Biochemist: Which surface of the target does the binder cover?

Structural biologist: A largely hydrophobic patch of helices and loops on an acyl carrier protein from Arcobacteraceae. The structures and every shift in binding are computed, with no measurement to confirm them.

Biochemist: The target sequence is: MENVDKRVLKVLKSINSIGNFENSNNFLVDGLVDSLDIIRLITLLETEFEISINALDIVPENFDSINSIIKLINSKN

The starting nanobody, numbered sequentially along its chain, is: QVQLQESGGGLVQPGGSLRLSCAASGSVSRIISTGWYRQPPGKQREWVATILVDGGTQYADSVKGRFAISRDNAKNTVYLQMNDLKPEDTAVYYCNAVTLLEQSWGQGTQVTVSS

Backbone model:
């Protein structure tokens, strides 16, 4: 498997280039992304990983950390 | 926290229409999506429709073409227009909001489709 964590980080940095995603335990609590950023993140993840993220996947615990996003991606493969 | 209040449920004949409303208050700027779920008698709650903060919409196959979800940002209210109602649409309808931190649910509004 390629460096999934680095690919996720690249997507996150494209949304907020100065965000400290690597050292955050929760992006949402730390204010690294807002509501519209989550929508952008979903679109970018769908493209990067060739997955479909539907309405039922859109919950805060799926997008609050790199590990949470990786788990969501893996659930689609 | 977001508080949600549903309204607009009732009794309607097959083929009829209803419009449900979901009024949101509290930390509404944190909302990522608002949606409708329903729980038919004796069954599990099922997803119906969702509207995203950017205006995108998604529908369950069973309601596509008959139901329309929309939002009035000035009123912080989401609507579910239900047309061509069928007996199988009978359920308690729940509004759901997903925020940056948590999910919130309304108390539900009963929709009954019966001849």
């Amino acid at each position: 498997m390629e460096n999934v964590d680095k690919r996720v980080l690249k997507v996150l940095k494209s949304i907020n280039s100065i965000g400290n995603f690597e050292n955050s335990n929760n992006f949402l609590v730390d204010g690294l992304v807002d509501s519209l950023d989550i929508i952008r993140l979903i679109t970018l993840l769908e493209t990067e990983f060739e997955i479909s993220i539907n309405a039922l996947d859109i919950v805060p615990e799926n997008f609050d950390s790199i590990n949470s996003i990786i788990k969501l991606i893996n659930s689609k493969n | 926290q977001v508080q949600l209040q549903e309204s607009g449920g009732g009794l309607v004949q097959p083929g009829g229409s209803l419009r449900l409303s979901c009024a949101a208050s509290g930390s509404v700027s944190r909302i990522i999506s608002t949606g409708w779920y329903r729980q038919p008698p004796g069954k599990q709650r099922e997803w119906v429709a969702t509207i995203l903060v950017d205006g995108g919409t998604q529908y369950a196959d069973s309601v596509k073409g008959r139901f329309a979800i929309s939002r009035d940002n000035a009123k912080n209210t989401v609507y579910l227009q239900m047309n061509d109602l069928k007996p199988e649409d009978t359920a308690v309808y729940y509004c759901n909001a997903v925020t940056l931190l948590e999910q919130s649910w309304g108390q539900g509004t009963q929709v009954t489709v019966s001849s």

Each candidate mutates the parent, the best design so far. What does V98P do in CDR3?

Structural biologist: Val98 grazes the target's Ile58, Val59 and Pro60. The predicted effect is strongly negative, and no reliable pose emerges. Proline may distort the base of the loop.

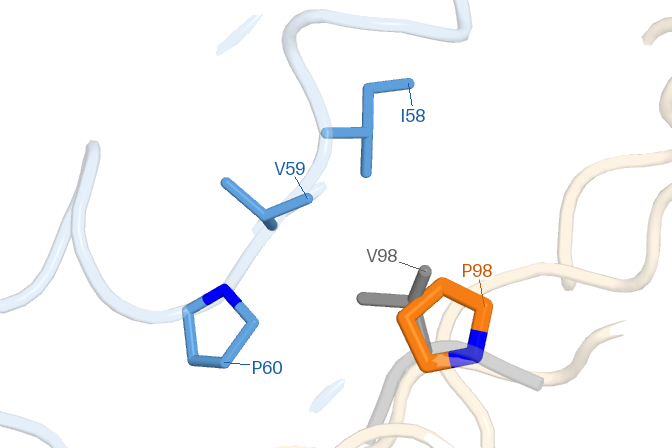
V98P beside target Ile58, Val59 and Pro60, with the old side chain gray, the new one orange and the target's residues blue. These views use one predicted model apiece and draw its polar contacts as dashes; the discussion ignores those that don't recur across predictions.

Biochemist: What about R30D with Q58E?

Structural biologist: In CDR1, Arg30 makes a backbone hydrogen bond to target Ser35. In CDR2, Gln58 rests against target Ala55 and hydrogen-bonds to its backbone. Predicted binding is improved, so this becomes the parent. Glu58 keeps both interactions while Asp30 only brushes Ser35, which leaves the gain unexplained and neither mutation individually credited.

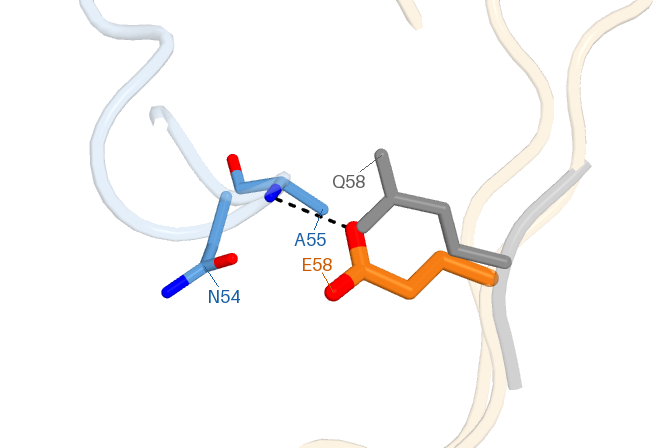
Q58E with target Asn54 and Ala55.

Biochemist: And V53I in CDR2?

Structural biologist: Val53 sits against target Leu36 and Ile39. The mutation is predicted to be tolerated, without a gain, so the parent stays. Isoleucine meets the same pair, suggesting room for another carbon, and binder Ser29 gains a backbone hydrogen bond to target Ser35.

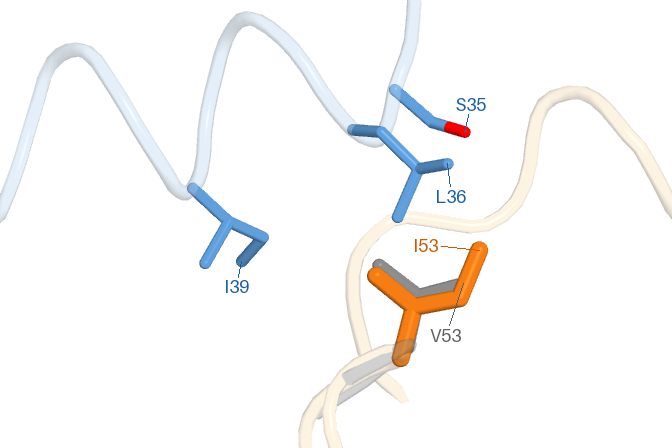
V53I with target Ser35, Leu36 and Ile39.

Biochemist: How do V98T, L100R and E102V fare together?

Structural biologist: In CDR3, Leu100 lies against target Leu28 and Asp34, while Val98 skims the target's 58–60 stretch and Glu102 its Pro60. The candidate scores far below the parent and has no dependable pose. Losing hydrophobic side chains at 98 and 100 could be responsible, but the effects cannot be separated.

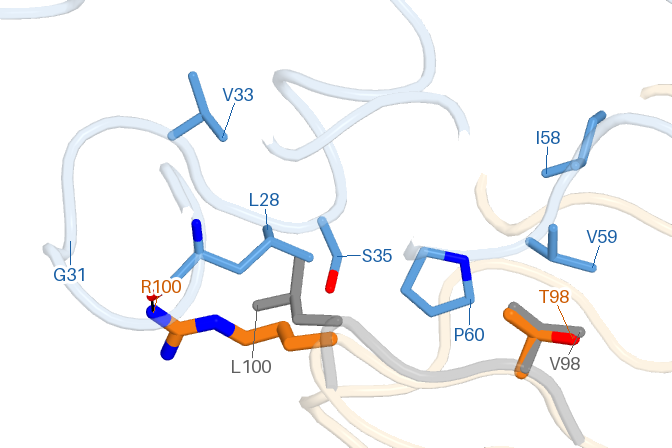
L100R and V98T with target Leu28, Gly31, Val33, Ser35, Ile58, Val59 and Pro60.

Biochemist: What if the mutation is V98L?

Structural biologist: Valine's contact with target Ile58, Val59 and Pro60 is light, yet replacing it is predicted to be severely damaging. The model cannot place this binder confidently. Since leucine and proline both fare badly, valine's compact, branched shape may support the loop.

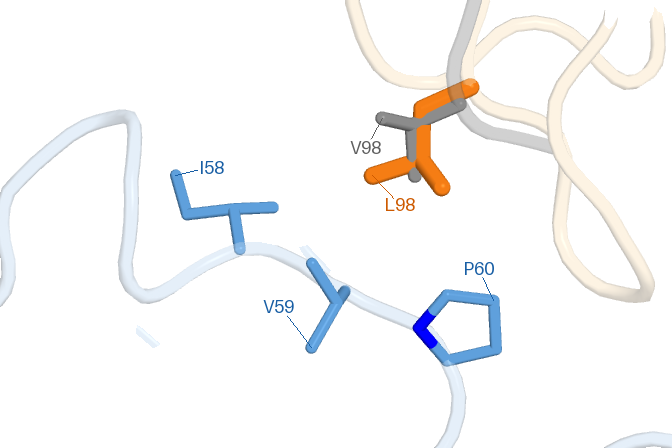
V98L with target Ile58, Val59 and Pro60.

Biochemist: And T34I in CDR1?

Structural biologist: Binder Thr34 has no persistent contact with the target. Predicted binding is essentially unchanged, and the parent is kept. Isoleucine makes no lasting contact either, probably explaining the indifference, although binder Leu100 loses touch with target Leu28.

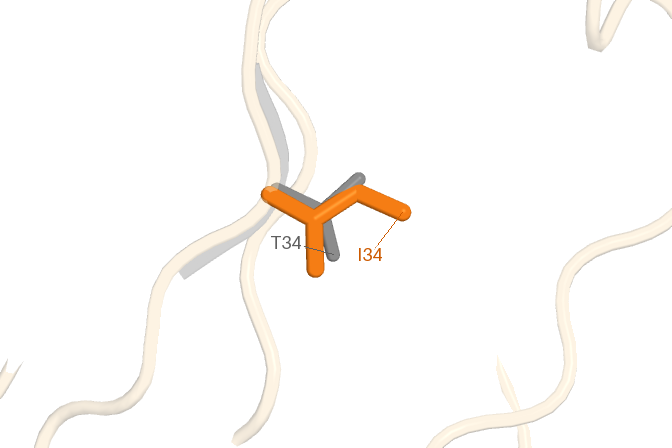
T34I, with no target residue near enough to draw.

Biochemist: What happens with I31S, T99D and L101R?

Structural biologist: Binder Ile31 brushes target Ser35, Thr99 brushes target Pro60, and Leu101 nestles against target Leu28 and Val29. The modelled interface deteriorates sharply, leaving no trustworthy pose. Arginine's charge plausibly suits that greasy pair poorly, though the other mutations may contribute.

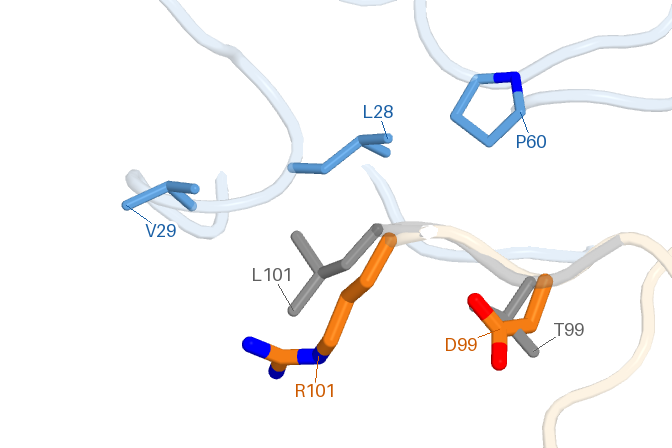
L101R and T99D with target Leu28, Val29 and Pro60.

Biochemist: What about L101F by itself?

Structural biologist: It replaces the same leucine, against target Leu28 and Val29. The predicted effect is positive, and this is the new parent. Phe101 contacts only Leu28, which binder Leu100 now releases. One broad aromatic ring may cover that side chain better than two leucines do.

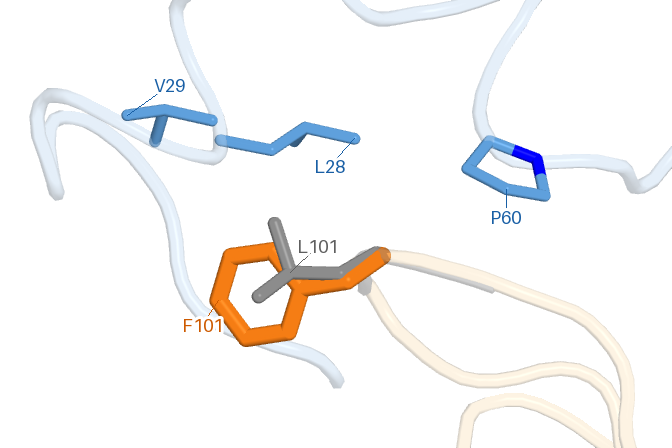
L101F with target Leu28, Val29 and Pro60.

Biochemist: And E102Q, which removes a charge?

Structural biologist: Glu102 only grazes target Pro60. Predicted binding is reduced, so the glutamate stays. Glutamine grazes the same proline, and binder Leu52 gains contact with target Ile58; neither accounts for the loss.

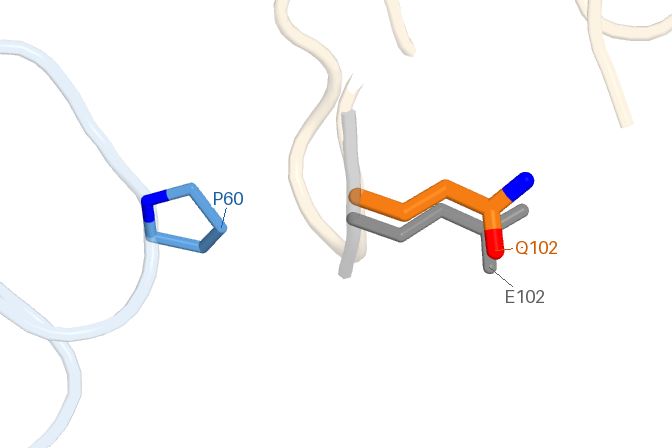
E102Q with target Pro60.

Biochemist: How does T99W turn out?

Structural biologist: Thr99 makes glancing contact with target Pro60. This candidate scores far below the parent, with no credible pose. Tryptophan may be too bulky for the loop to keep its shape.

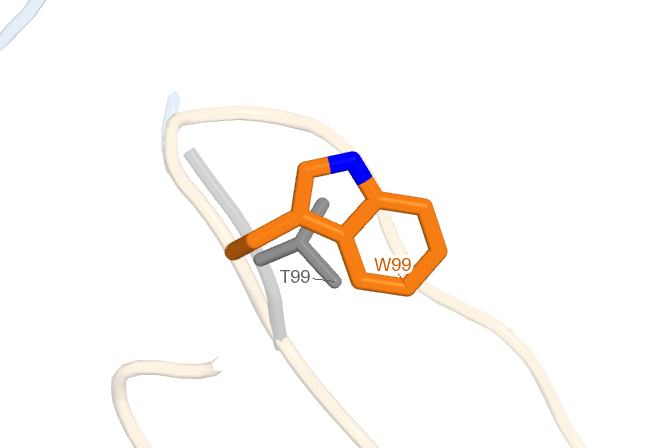
T99W laid onto the parent's pose, with no target residue near enough to draw.

Biochemist: And L100V?

Structural biologist: Leu100 now leans on target Asp34. The predicted effect is strongly negative. Valine touches Asp34 and Ser35, and binder Leu52 reaches target Ile58, but Phe101 loses target Leu28. Branching next to the backbone may shift the loop and pull the ring away.

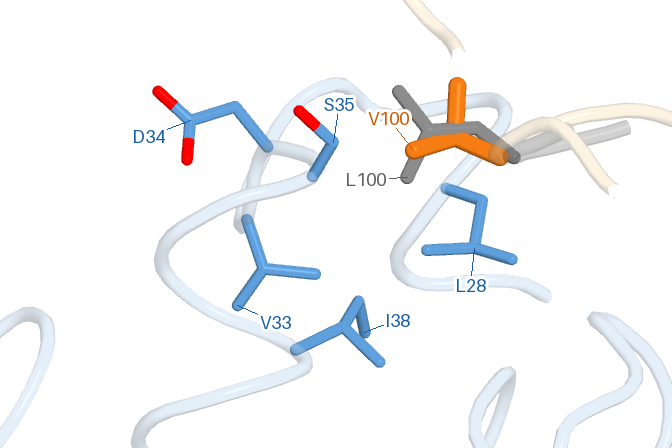
L100V with target Leu28, Val33, Asp34, Ser35 and Ile38.

Biochemist: What comes of combining V28I, V53I and E102G?

Structural biologist: Binder Val28 has no stable target contact, Val53 meets target Leu36 and Ile39, and Glu102 skims target Pro60. The combination is predicted to be advantageous and becomes the parent. Ile53 adds target Ser35, and binder Leu52 adds target Ile58. Ile28 still makes no stable contact, and Gly102 still skims Pro60. Fuller CDR2 packing may help, but V53I alone was neutral in an earlier parent, so the credit is unresolved.

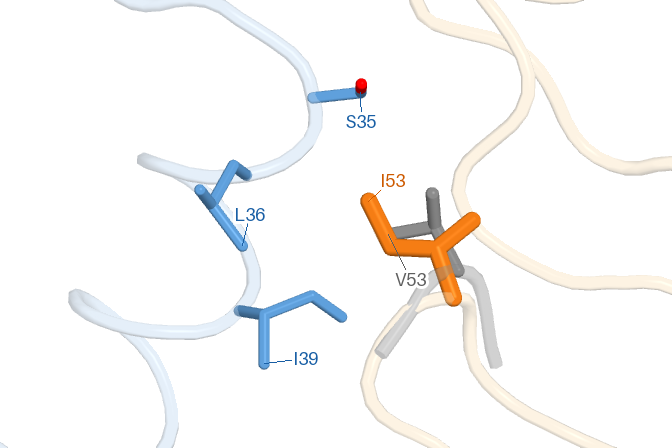
V53I with target Ser35, Leu36 and Ile39.

Biochemist: What about I32N, D54S and T99Q?

Structural biologist: Binder Ile32 presses against target Ser35 and Ile38, Asp54 against target Ile39, and Thr99 lightly against target Pro60. Predicted binding is greatly reduced, and the pose is uncertain. Polar asparagine beside Ile38 is one suspect among the three.

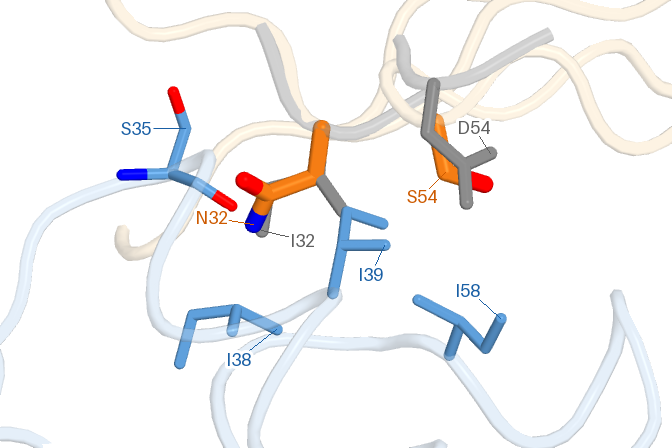
I32N and D54S laid onto the parent's pose, with target Ser35, Ile38, Ile39 and Ile58.

Biochemist: And S29T, D30G and I53V?

Structural biologist: Around target Ser35, binder Ser29 makes a backbone hydrogen bond, Asp30 a faint contact, and Ile53 a packing contact that extends to Leu36 and Ile39. The modelled interface deteriorates badly. Gly30 still brushes Ser35, but Thr29 and Val53 lose it, and Phe101 leaves target Leu28. Valine served at 53 in earlier parents, so I suspect a disturbed CDR1.

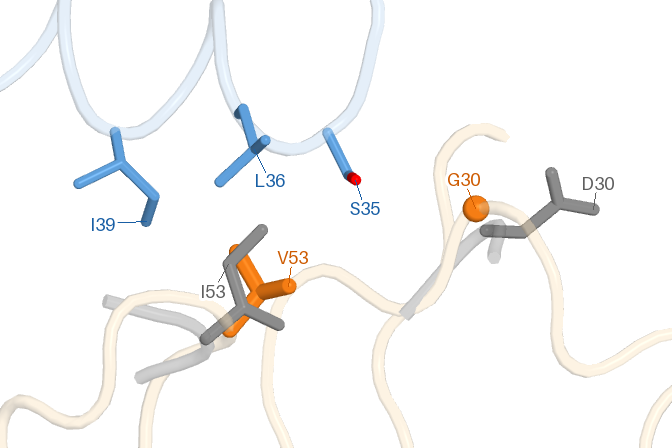
I53V and D30G with target Ser35, Leu36 and Ile39.

Biochemist: What does I32T do alone?

Structural biologist: Ile32 lies against target Ser35 and Ile38. The mutation is predicted to be highly damaging. Threonine keeps both partners, while framework Trp47 loses target Ala55. A smaller, more polar side chain probably covers Ile38 less well and may let the binder shift.

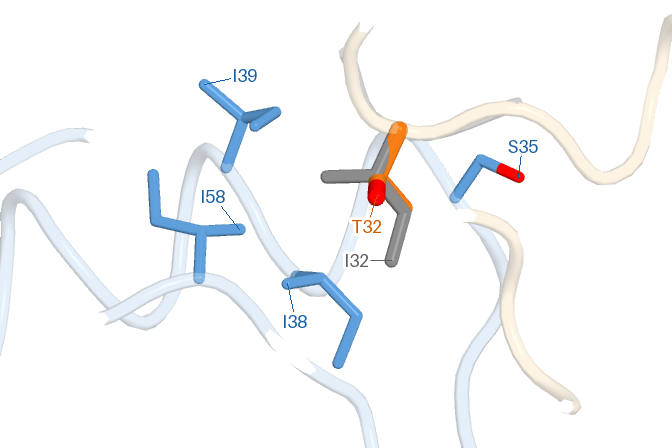
I32T with target Ser35, Ile38, Ile39 and Ile58.

Biochemist: And I53T with D54F?

Structural biologist: Ile53 covers target Ser35, Leu36 and Ile39, and binder Asp54 also meets Ile39. The pair scores far below the parent and yields no convincing pose. A hydroxyl on that hydrophobic helix face, crowding by phenylalanine, or both could be the cause.

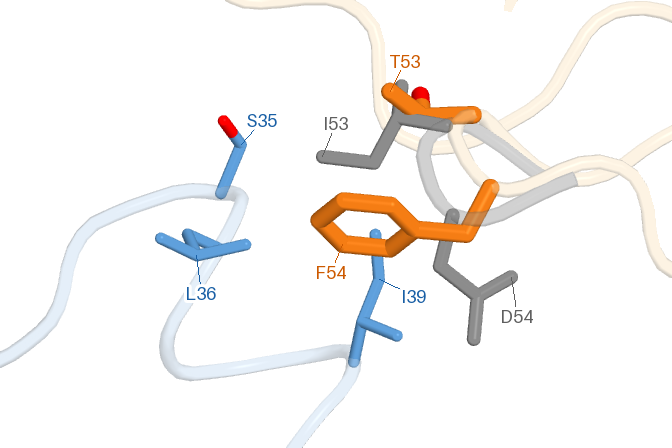
I53T and D54F with target Ser35, Leu36 and Ile39.

Biochemist: Which design comes out best overall?

Structural biologist: The one carrying V28I, R30D, V53I, Q58E, L101F and E102G. Its predicted binding is greatly improved over the start, with a confidently modelled interface.

Its sequence is: QVQLQESGGGLVQPGGSLRLSCAASGSISDIISTGWYRQPPGKQREWVATILIDGGTEYADSVKGRFAISRDNAKNTVYLQMNDLKPEDTAVYYCNAVTLFGQSWGQGTQVTVSS

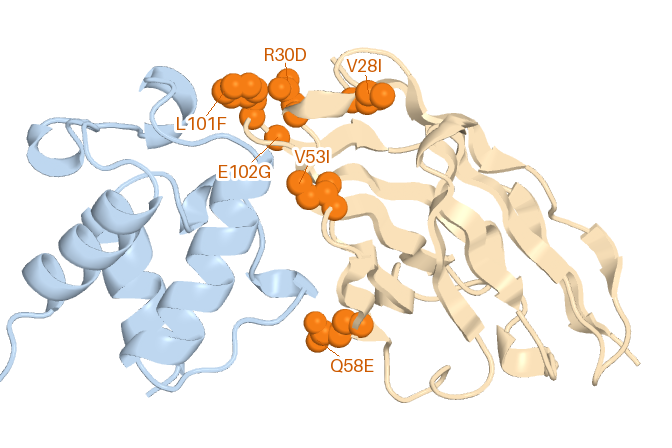
The final complex, target pale blue and binder pale orange, with side chains that differ from the start as orange spheres.

Biochemist: So what does this target want from a binder?

Structural biologist: The predictions favor hydrophobic cover for the target's Ser35–Ile39 helix, supplied by binder Ile32, Leu52 and isoleucine or valine at 53, with Asp54 alongside. Binder Ser29 and Ile31 add backbone hydrogen bonds to Ser35. Binder Trp47, Thr50 and Glu58 surround target Ala55, with Glu58 hydrogen-bonding to its backbone and Trp47 reaching Leu56. In CDR3, they favor an aromatic Phe101 on target Leu28 and leucine at 100 beside target Asp34.

They argue against a polar residue at binder position 32, valine at 100 and glutamine at 102, and, less certainly because those mutations come in groups, against threonine at 53 or arginine at 100 or 101. They also favor keeping Val98 and Thr99, which hardly touch the target but may hold the loop in shape.